Engineer: The target is a bacterial HTH arsR-type domain-containing protein, possibly just one domain of it. The site is formed mostly by its helices.

Target sequence: MHAFDVLGDPVRRRILELLASGERSAGDVGSTVQAEFGITQSAVSQHLKVLRSNGFVQVRPEGTRRVYAVVPDPLQEIDAWLDHFRRFWEPHLDALSTELARGKRERRLQEEEDHDRPQL

Starting minibinder, 65 residues: SNMTEDVVRIMDAVAEFKAKLTEAERQEIVAEVRRALDRARAPGSGASRVAIDFLEYLLKFFAAQ

Backbone model:
């Protein structure tokens, strides 16, 4: 499975985001993700297995718990991809780069409107 | 913030971008990604395996409705 196919799933991206600030127990990740996505514990366990099998996370025992952490190596390779973004993208994918920046700005503005709206 | 958060943000933004495209715009993006992939695969391009993998993913992602 290619790295970006692994990262293409929004549940797996959320798991990585949770682990970005530090390691977490399997139980903590599981309860958070189950609640946010309305999925089963079995589904979360399968996502964690995909992440671990593809080298994005590692697991270690800590007493009776299993603790997950991000493995930085594949993410370092993706970050190095950003160094090539302009060489391969901007001349021919300028619309994509502009739309990604526009999409982030629109999302931020929508969140501000929703926040202000409830406090009339 | 850190590399993990940056990668997550980029992939989330790509998904949001696709959701806003018309069919015609999506097909234009597919054509542009295909051309970029052809250039990256060309001998002497210097493109990394990660860059090629990303372009291959984008091609599949945008080609899907």
């Amino acid at each position: 499975m290619h790295a970006f196919d692994v990262l293409g799933d929004p549940v797996r991206r959320r798991i990585l985001e949770l682990l970005a600030s530090g390691e977490r127990s399997a139980g903590d990740v599981g309860s958070t993700v189950q609640a946010e996505f309305g999925i089963t514990q079995s589904a979360v366990s399968q996502h964690l297995k995909v992440l671990r099998s593809n080298g994005f996370v590692q697991v270690r025992p800590e007493g009776t718990r299993r603790v997950y952490a991000v493995v930085p190596d594949p993410l370092q390779e993706i970050d190095a991809w950003l160094d090539h973004f302009r060489r391969f993208w901007e001349p021919h994918l300028d619309a994509l780069s502009t739309e990604l920046a526009r999409g982030k700005r629109e999302r931020r503005l929508q969140e501000e409107e929703d926040h202000d709206r409830p406090q009339l | 913030s850190n590399m993990t958060e940056d990668v997550v943000r980029i992939m989330d933004a790509v998904a949001e971008f696709k959701a806003k495209l018309t069919e015609a715009e999506r097909q234009e993006i597919v054509a542009e990604v295909r051309r970029a992939l052809d250039r990256a695969r060309a001998p002497g391009s210097g493109a990394s395996r990660v860059a090629i993998d990303f372009l291959e993913y984008l091609l599949k992602f945008f080609a899907a409705q």

How do they meet?

Analyst: The binder's first helix lies against target residues including Arg13, Ala20, Leu75 and Asp79, while its third covers the target's Phe4 and Trp81. All structures and binding effects here are computed estimates, unconfirmed by experiment. Each candidate is made from and compared with the reference, the best design so far.

Engineer: Does changing leucine 58 to tyrosine hurt binding?

Analyst: Yes, it hurts predicted binding badly. Leu58, in the binder's third helix, rests against target Trp89. Tyrosine may be too large or polar there, but the candidate has no reliable modelled placement to confirm that.

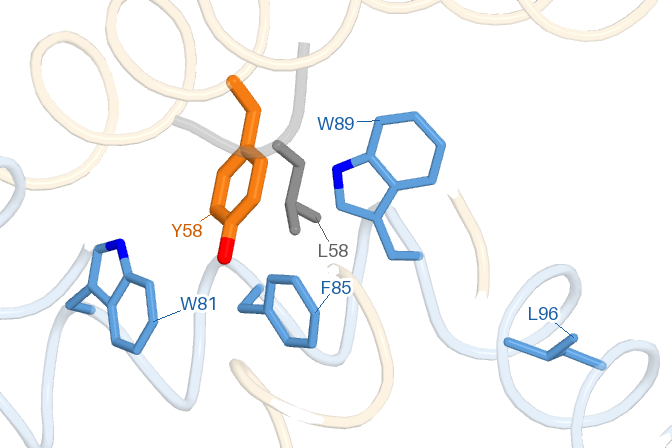
Leucine 58 to tyrosine, with the old side chain gray, the new one orange, and target Trp81, Phe85, Trp89 and Leu96 blue. Only one of the repeated predictions is pictured each time, with dashes for its possible hydrogen bonds; the discussion ignores those that don't recur across predictions.

Engineer: Is the candidate with arginine 39 to lysine and valine 50 to tyrosine a poorer binder than the reference?

Analyst: Yes, it is predicted to be far poorer. Binder Arg39, in the second helix, only grazes target Phe88, whereas Val50, in the third, nestles among target Phe4, Glu77, Ile78 and Trp81. Tyrosine could crowd that space, but the new complex is uncertain and neither substitution is isolated.

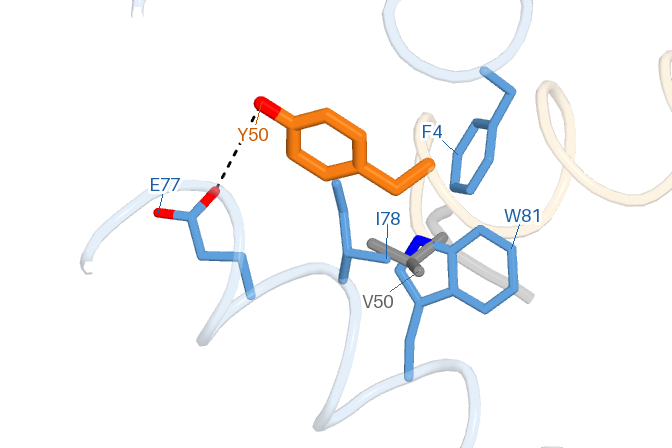
Valine 50 to tyrosine, beside target Phe4, Glu77, Ile78 and Trp81.

Engineer: What is the expected binding outcome of serine 48 to proline?

Analyst: Probably improved binding. Ser48 sits in a binder loop with no lasting target contact, while proline meets target Trp81. Its nonpolar ring suits an aromatic surface and may also steady the loop. Pro48 becomes part of the reference.

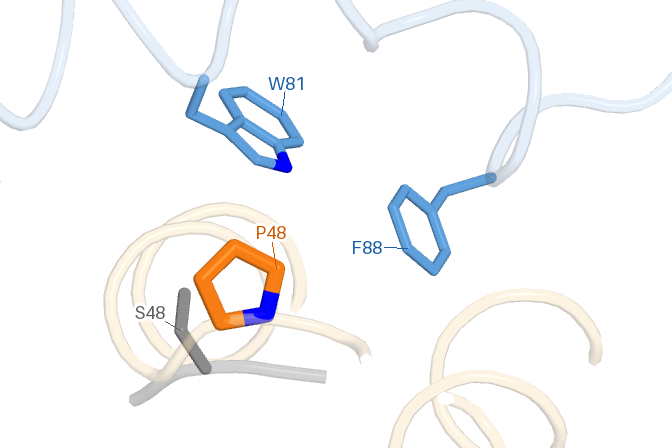
Serine 48 to proline, with target Trp81 and Phe88.

Engineer: Do phenylalanine 17 to asparagine and alanine 40 to methionine render the binder less effective?

Analyst: Yes, much less effective in the predictions. In the first helix, Phe17 touches target Leu96, a contact the small, polar asparagine loses. In the second, Met40 reaches target Phe88, where alanine has no steady partner. The lost hydrophobic contact may outweigh the new one, though the effects cannot be separated.

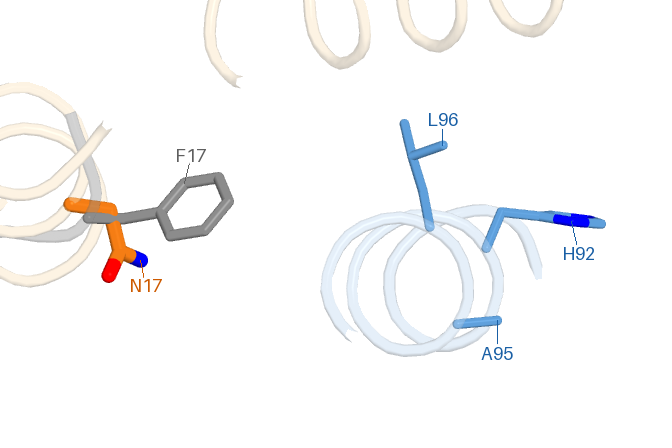
Phenylalanine 17 to asparagine, near target His92, Ala95 and Leu96.

Engineer: Say we put aspartate 12 to arginine and tyrosine 57 to asparagine into the binder. Gain, loss, or no real change?

Analyst: A large predicted loss. Asp12, in the first helix, forms a salt bridge with target Arg13, and Tyr57, in the third, lies against target Phe4 and Gly8. Arginine would bring like charges together, and asparagine removes an aromatic ring. Either could matter, but this candidate cannot be placed with confidence.

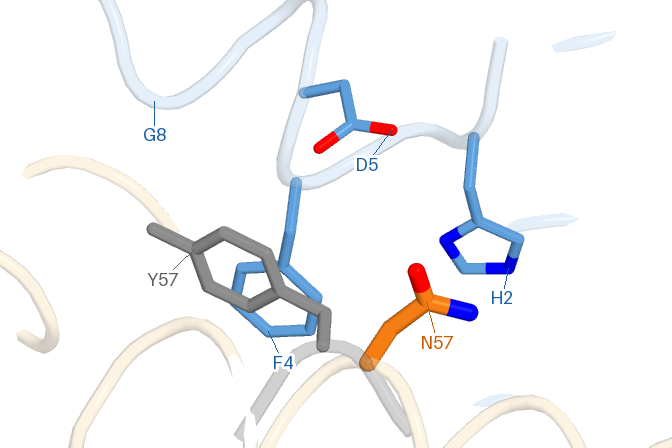
Tyrosine 57 to asparagine, with target His2, Phe4, Asp5 and Gly8.

Engineer: What is your verdict on threonine 4 to tryptophan with alanine 40 to phenylalanine: a help, a hindrance, or neither?

Analyst: A hindrance to computed binding. In the first helix, Trp4 keeps threonine's contacts with target Leu16 and Ala20 but trades Leu75 for Phe56 and Val70. Binder Phe40 newly reaches target His84, Phe88 and Trp89. Meanwhile, binder Met3 loses target Gln76, and binder Val7 leaves target Leu75 for Leu7 and Trp81. The added bulk may disturb how the first helix sits.

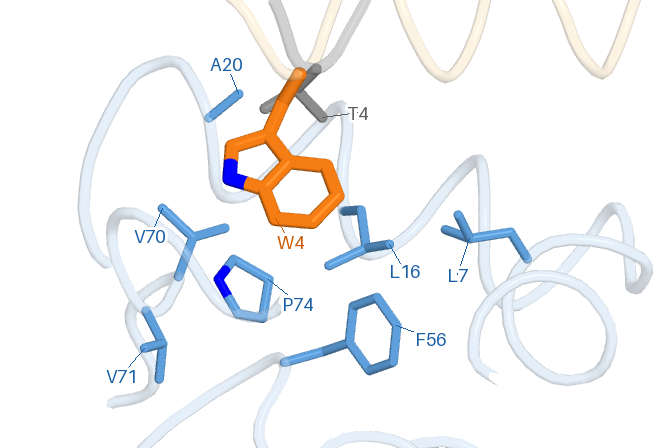
Threonine 4 to tryptophan, among target Leu16, Ala20, Phe56 and Val70.

Engineer: Do asparagine 2 to threonine and tyrosine 57 to phenylalanine hurt binding?

Analyst: Yes, they hurt modelled binding. In the binder's opening loop, Thr2 brushes target Ala20, where asparagine has no consistent contact. Phe57 meets target Phe4 and Gly8 just as tyrosine does. These contacts do not explain the decline.

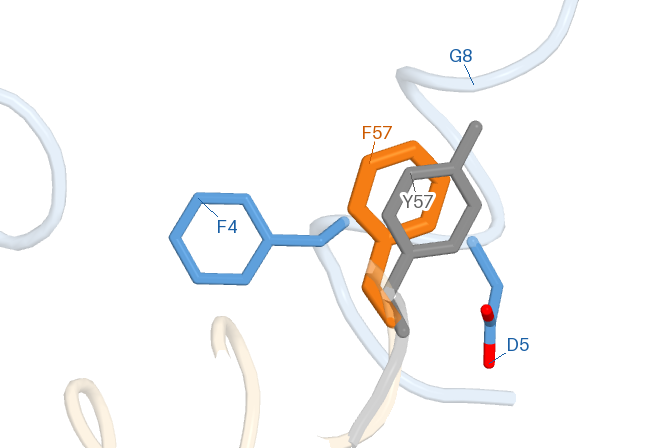
Tyrosine 57 to phenylalanine, beside target Phe4, Asp5 and Gly8.

Engineer: Is the candidate with methionine 3 to proline and aspartate 6 to asparagine a poorer binder than the reference?

Analyst: No, it is predicted to be a better binder. Both positions are early in the first helix. Pro3 retains methionine's contacts with target Gln76 and Asp79. Binder Asp6 sits close to the similarly negative Asp79, whereas neutral Asn6 rests against it and forms a hydrogen bond. Relieving that repulsion plausibly helps, despite a lost hydrogen bond between binder Glu32 and target His92, but proline may also favor the start of the helix. Both substitutions join Pro48 in the reference.

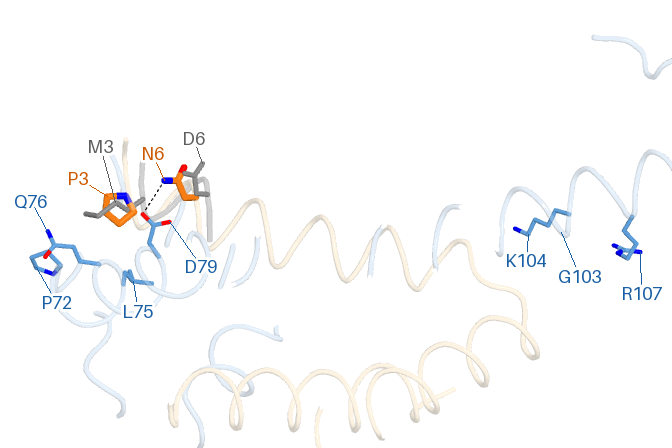
Methionine 3 to proline and aspartate 6 to asparagine, with target Leu75, Gln76 and Asp79.

Engineer: What is the expected outcome of tyrosine 57 to phenylalanine alone?

Analyst: Probably diminished binding. Either ring contacts target Phe4 and Gly8. Only the hydroxyl is removed, so it appears to contribute something, although the contacts do not reveal what.

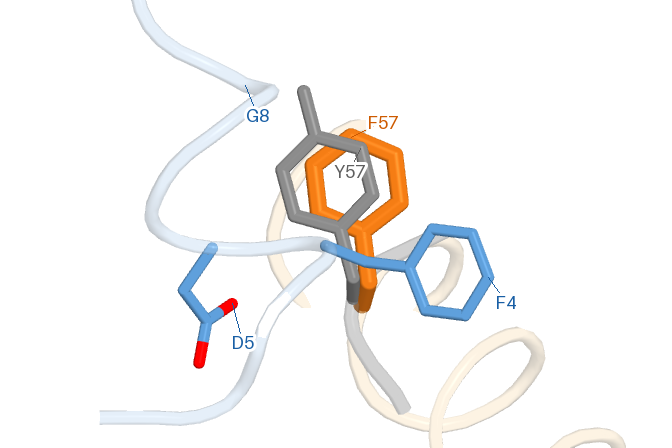
Tyrosine 57 to phenylalanine, with target Phe4, Asp5 and Gly8.

Engineer: Do aspartate 12 to tyrosine and tyrosine 57 to histidine make the binder less effective?

Analyst: Yes, far less effective, as modelled. Tyr12 touches target Arg13 without the salt bridge, and His57 keeps target Phe4 but exchanges Gly8 for His2. The binder shifts and gains some contacts elsewhere, while its Met11 loses target Arg13 and its Val50 loses target Phe4 and Trp81. Either substitution could be unsettling the interface.

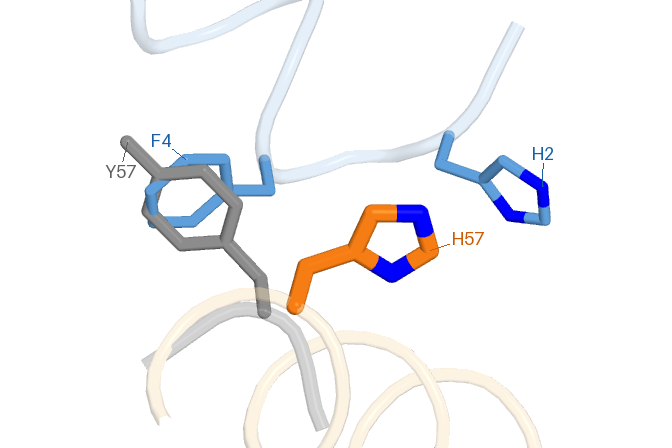
Tyrosine 57 to histidine near target His2 and Phe4, with the old binder laid onto the new pose.

Engineer: Say we introduce only aspartate 12 to tryptophan. Gain, loss, or no real change?

Analyst: A loss in predicted binding. Tryptophan lies against target Pro10 and Arg13 and hydrogen-bonds to Glu17, but the salt bridge is gone. The binder moves, and its Met11 again parts from target Arg13. This suggests that charge pairing is worth more here than a larger contact surface.

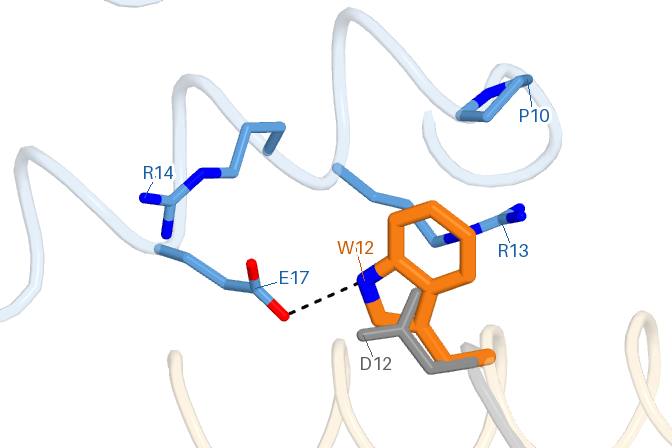
Aspartate 12 to tryptophan, among target Pro10, Arg13, Arg14 and Glu17.

Engineer: How would you judge isoleucine 29 to leucine with phenylalanine 54 to serine: help, hindrance, or neither?

Analyst: A major hindrance, by the predictions. Ile29, in the second helix, contacts target Leu96 and Leu100, while leucine meets Trp89 instead. Phe54, in the third, sits among target Phe4, Trp81 and Phe85, and serine loses Phe85. A small polar residue probably fills that aromatic cluster poorly, though Leu29 may share the blame.

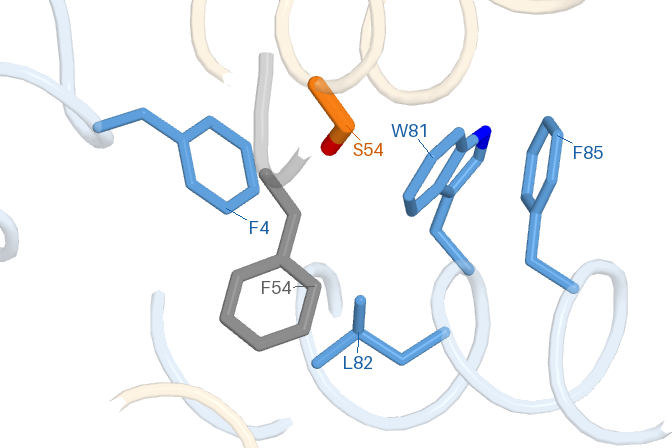
Phenylalanine 54 to serine, with target Phe4, Trp81, Leu82 and Phe85.

Engineer: Does proline 3 to leucine hurt binding?

Analyst: Yes, it is expected to hurt. Leucine still touches target Gln76 and Asp79, but the binder shifts and its Asn2 loses a hydrogen bond to the backbone of target Ala20. New hydrophobic contacts elsewhere apparently do not compensate. Proline's value may lie in shaping the beginning of the helix.

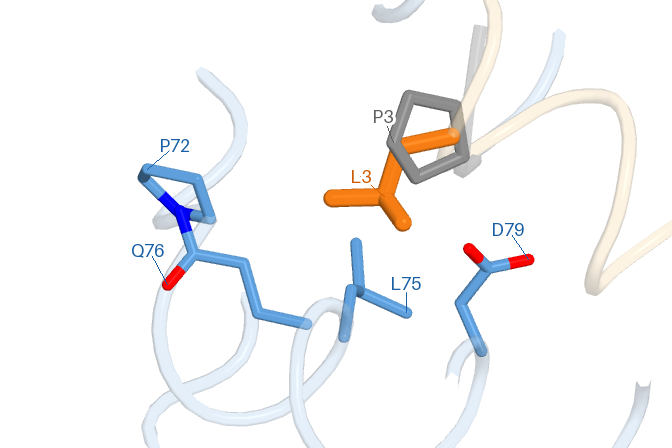
Proline 3 to leucine, near target Pro72, Leu75, Gln76 and Asp79.

Engineer: Is the candidate with valine 50 to phenylalanine and alanine 51 to tryptophan a poorer binder?

Analyst: Yes, a much poorer one in the predictions. Phe50 keeps valine's contacts with target Phe4 and Trp81. Next to it in the third helix, Ala51 touches target Trp81, whereas tryptophan reaches Phe85, Phe88 and Trp89 instead. Binder Phe54 loses target Trp81 and Phe85, so the larger rings together may wedge it away.

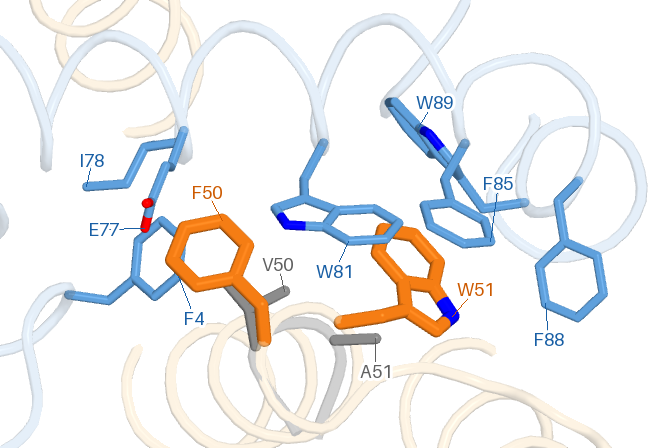
Valine 50 to phenylalanine and alanine 51 to tryptophan, with target Phe4, Trp81, Phe85, Phe88 and Trp89.

Engineer: What outcome is expected from threonine 4 to isoleucine with methionine 11 to arginine?

Analyst: Probably greatly diminished binding. Binder Thr4 contacts target Leu16, Ala20 and Leu75, and Met11, further along the first helix, contacts target Phe4, Leu7 and Arg13. Arginine would put a positive charge into a largely nonpolar spot beside another arginine. That is only a possible cause, since isoleucine comes with it and no dependable arrangement emerges.

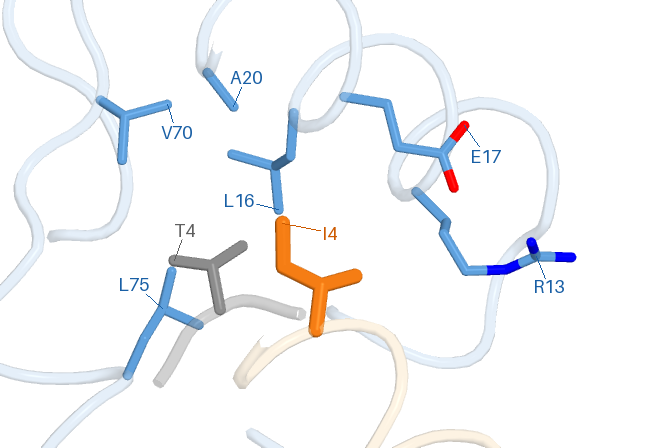
Threonine 4 to isoleucine, beside target Leu16, Ala20, Val70 and Leu75.

Engineer: Does methionine 11 to tyrosine render the binder less effective?

Analyst: Yes, its computed binding is far weaker. Tyrosine keeps methionine's target partners, adds Gly8 and hydrogen-bonds to the backbone of Phe4, but the binder changes position. The contacts alone do not account for the loss. Perhaps a rigid ring cannot settle where flexible methionine does.

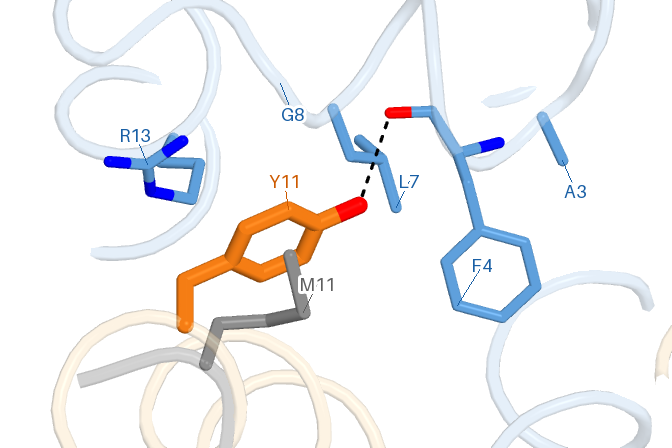
Methionine 11 to tyrosine among target Phe4, Leu7, Gly8 and Arg13, with the old binder laid onto the new pose.

Engineer: Say we change valine 50 to alanine. Gain, loss, or no real change?

Analyst: A predicted loss. Alanine keeps target Trp81 but no longer reaches Phe4. As the binder shifts, its Ala51 loses target Trp81 and its Asp53 loses target Phe4. Alanine seems too small, and since the candidates with aromatic rings here also fare poorly, albeit with other substitutions, valine may be near the preferred size.

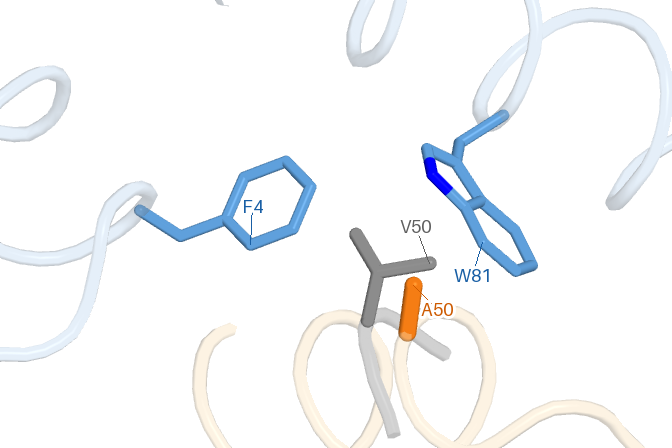
Valine 50 to alanine, with target Phe4 and Trp81.

Engineer: Could you give me your verdict on alanine 51 to proline: a help, a hindrance, or neither?

Analyst: A severe hindrance to predicted binding. Both residues touch target Trp81, so the contacts offer no explanation. Proline lacks a backbone amide hydrogen and restricts backbone geometry, which may distort the third helix here.

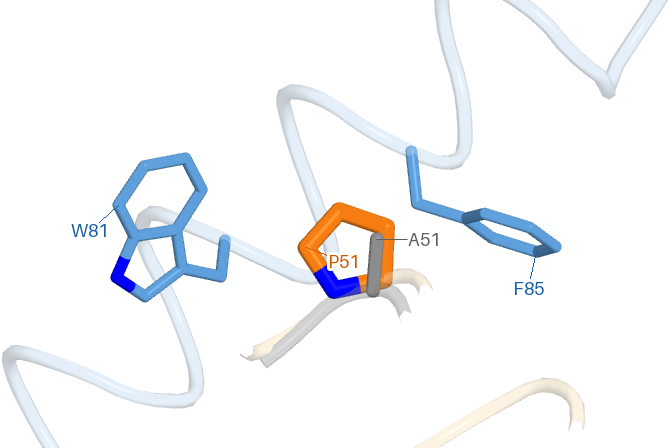
Alanine 51 to proline, beside target Trp81 and Phe85.

Engineer: Which design is best overall?

Analyst: The one combining serine 48 to proline, methionine 3 to proline and aspartate 6 to asparagine. It is predicted to bind far better than the start, with a confidently modelled interface.

Its sequence: SNPTENVVRIMDAVAEFKAKLTEAERQEIVAEVRRALDRARAPGSGAPRVAIDFLEYLLKFFAAQ

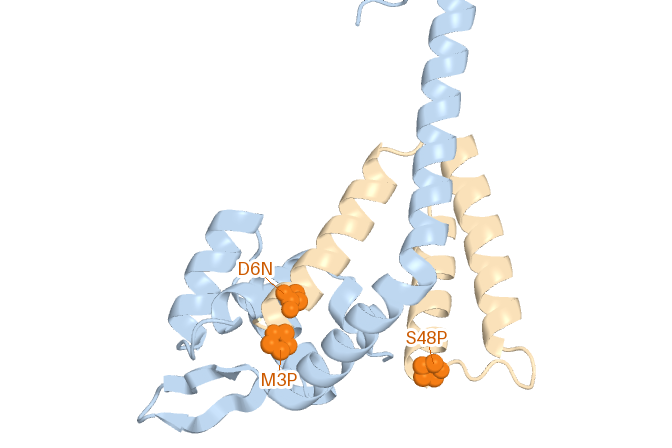
The whole final complex, with the target pale blue, the binder pale orange and the side chains that differ from the start as orange spheres.

Engineer: So what does this target want from a binder?

Analyst: Along the binder's first helix, the predictions favor proline at 3, a neutral hydrogen-bonding residue at 6 facing target Asp79, flexible methionine at 11 against target Phe4 and Leu7, and a negative charge at 12 for target Arg13. The support for Asn6 comes only in combination with Pro3.

Around the target's Phe4, Trp81 and Phe85, they favor a binder with proline in the loop at 48, a medium-sized nonpolar residue at 50, alanine at 51 and tyrosine, hydroxyl included, at 57. Leucine is preferred to tyrosine at 58, and paired substitutions suggest keeping binder Phe17 and Phe54.

They disfavor giving up the salt bridge, shrinking position 50, placing proline at 51, and adding large rings where smaller side chains already fit, even when those rings make new contacts.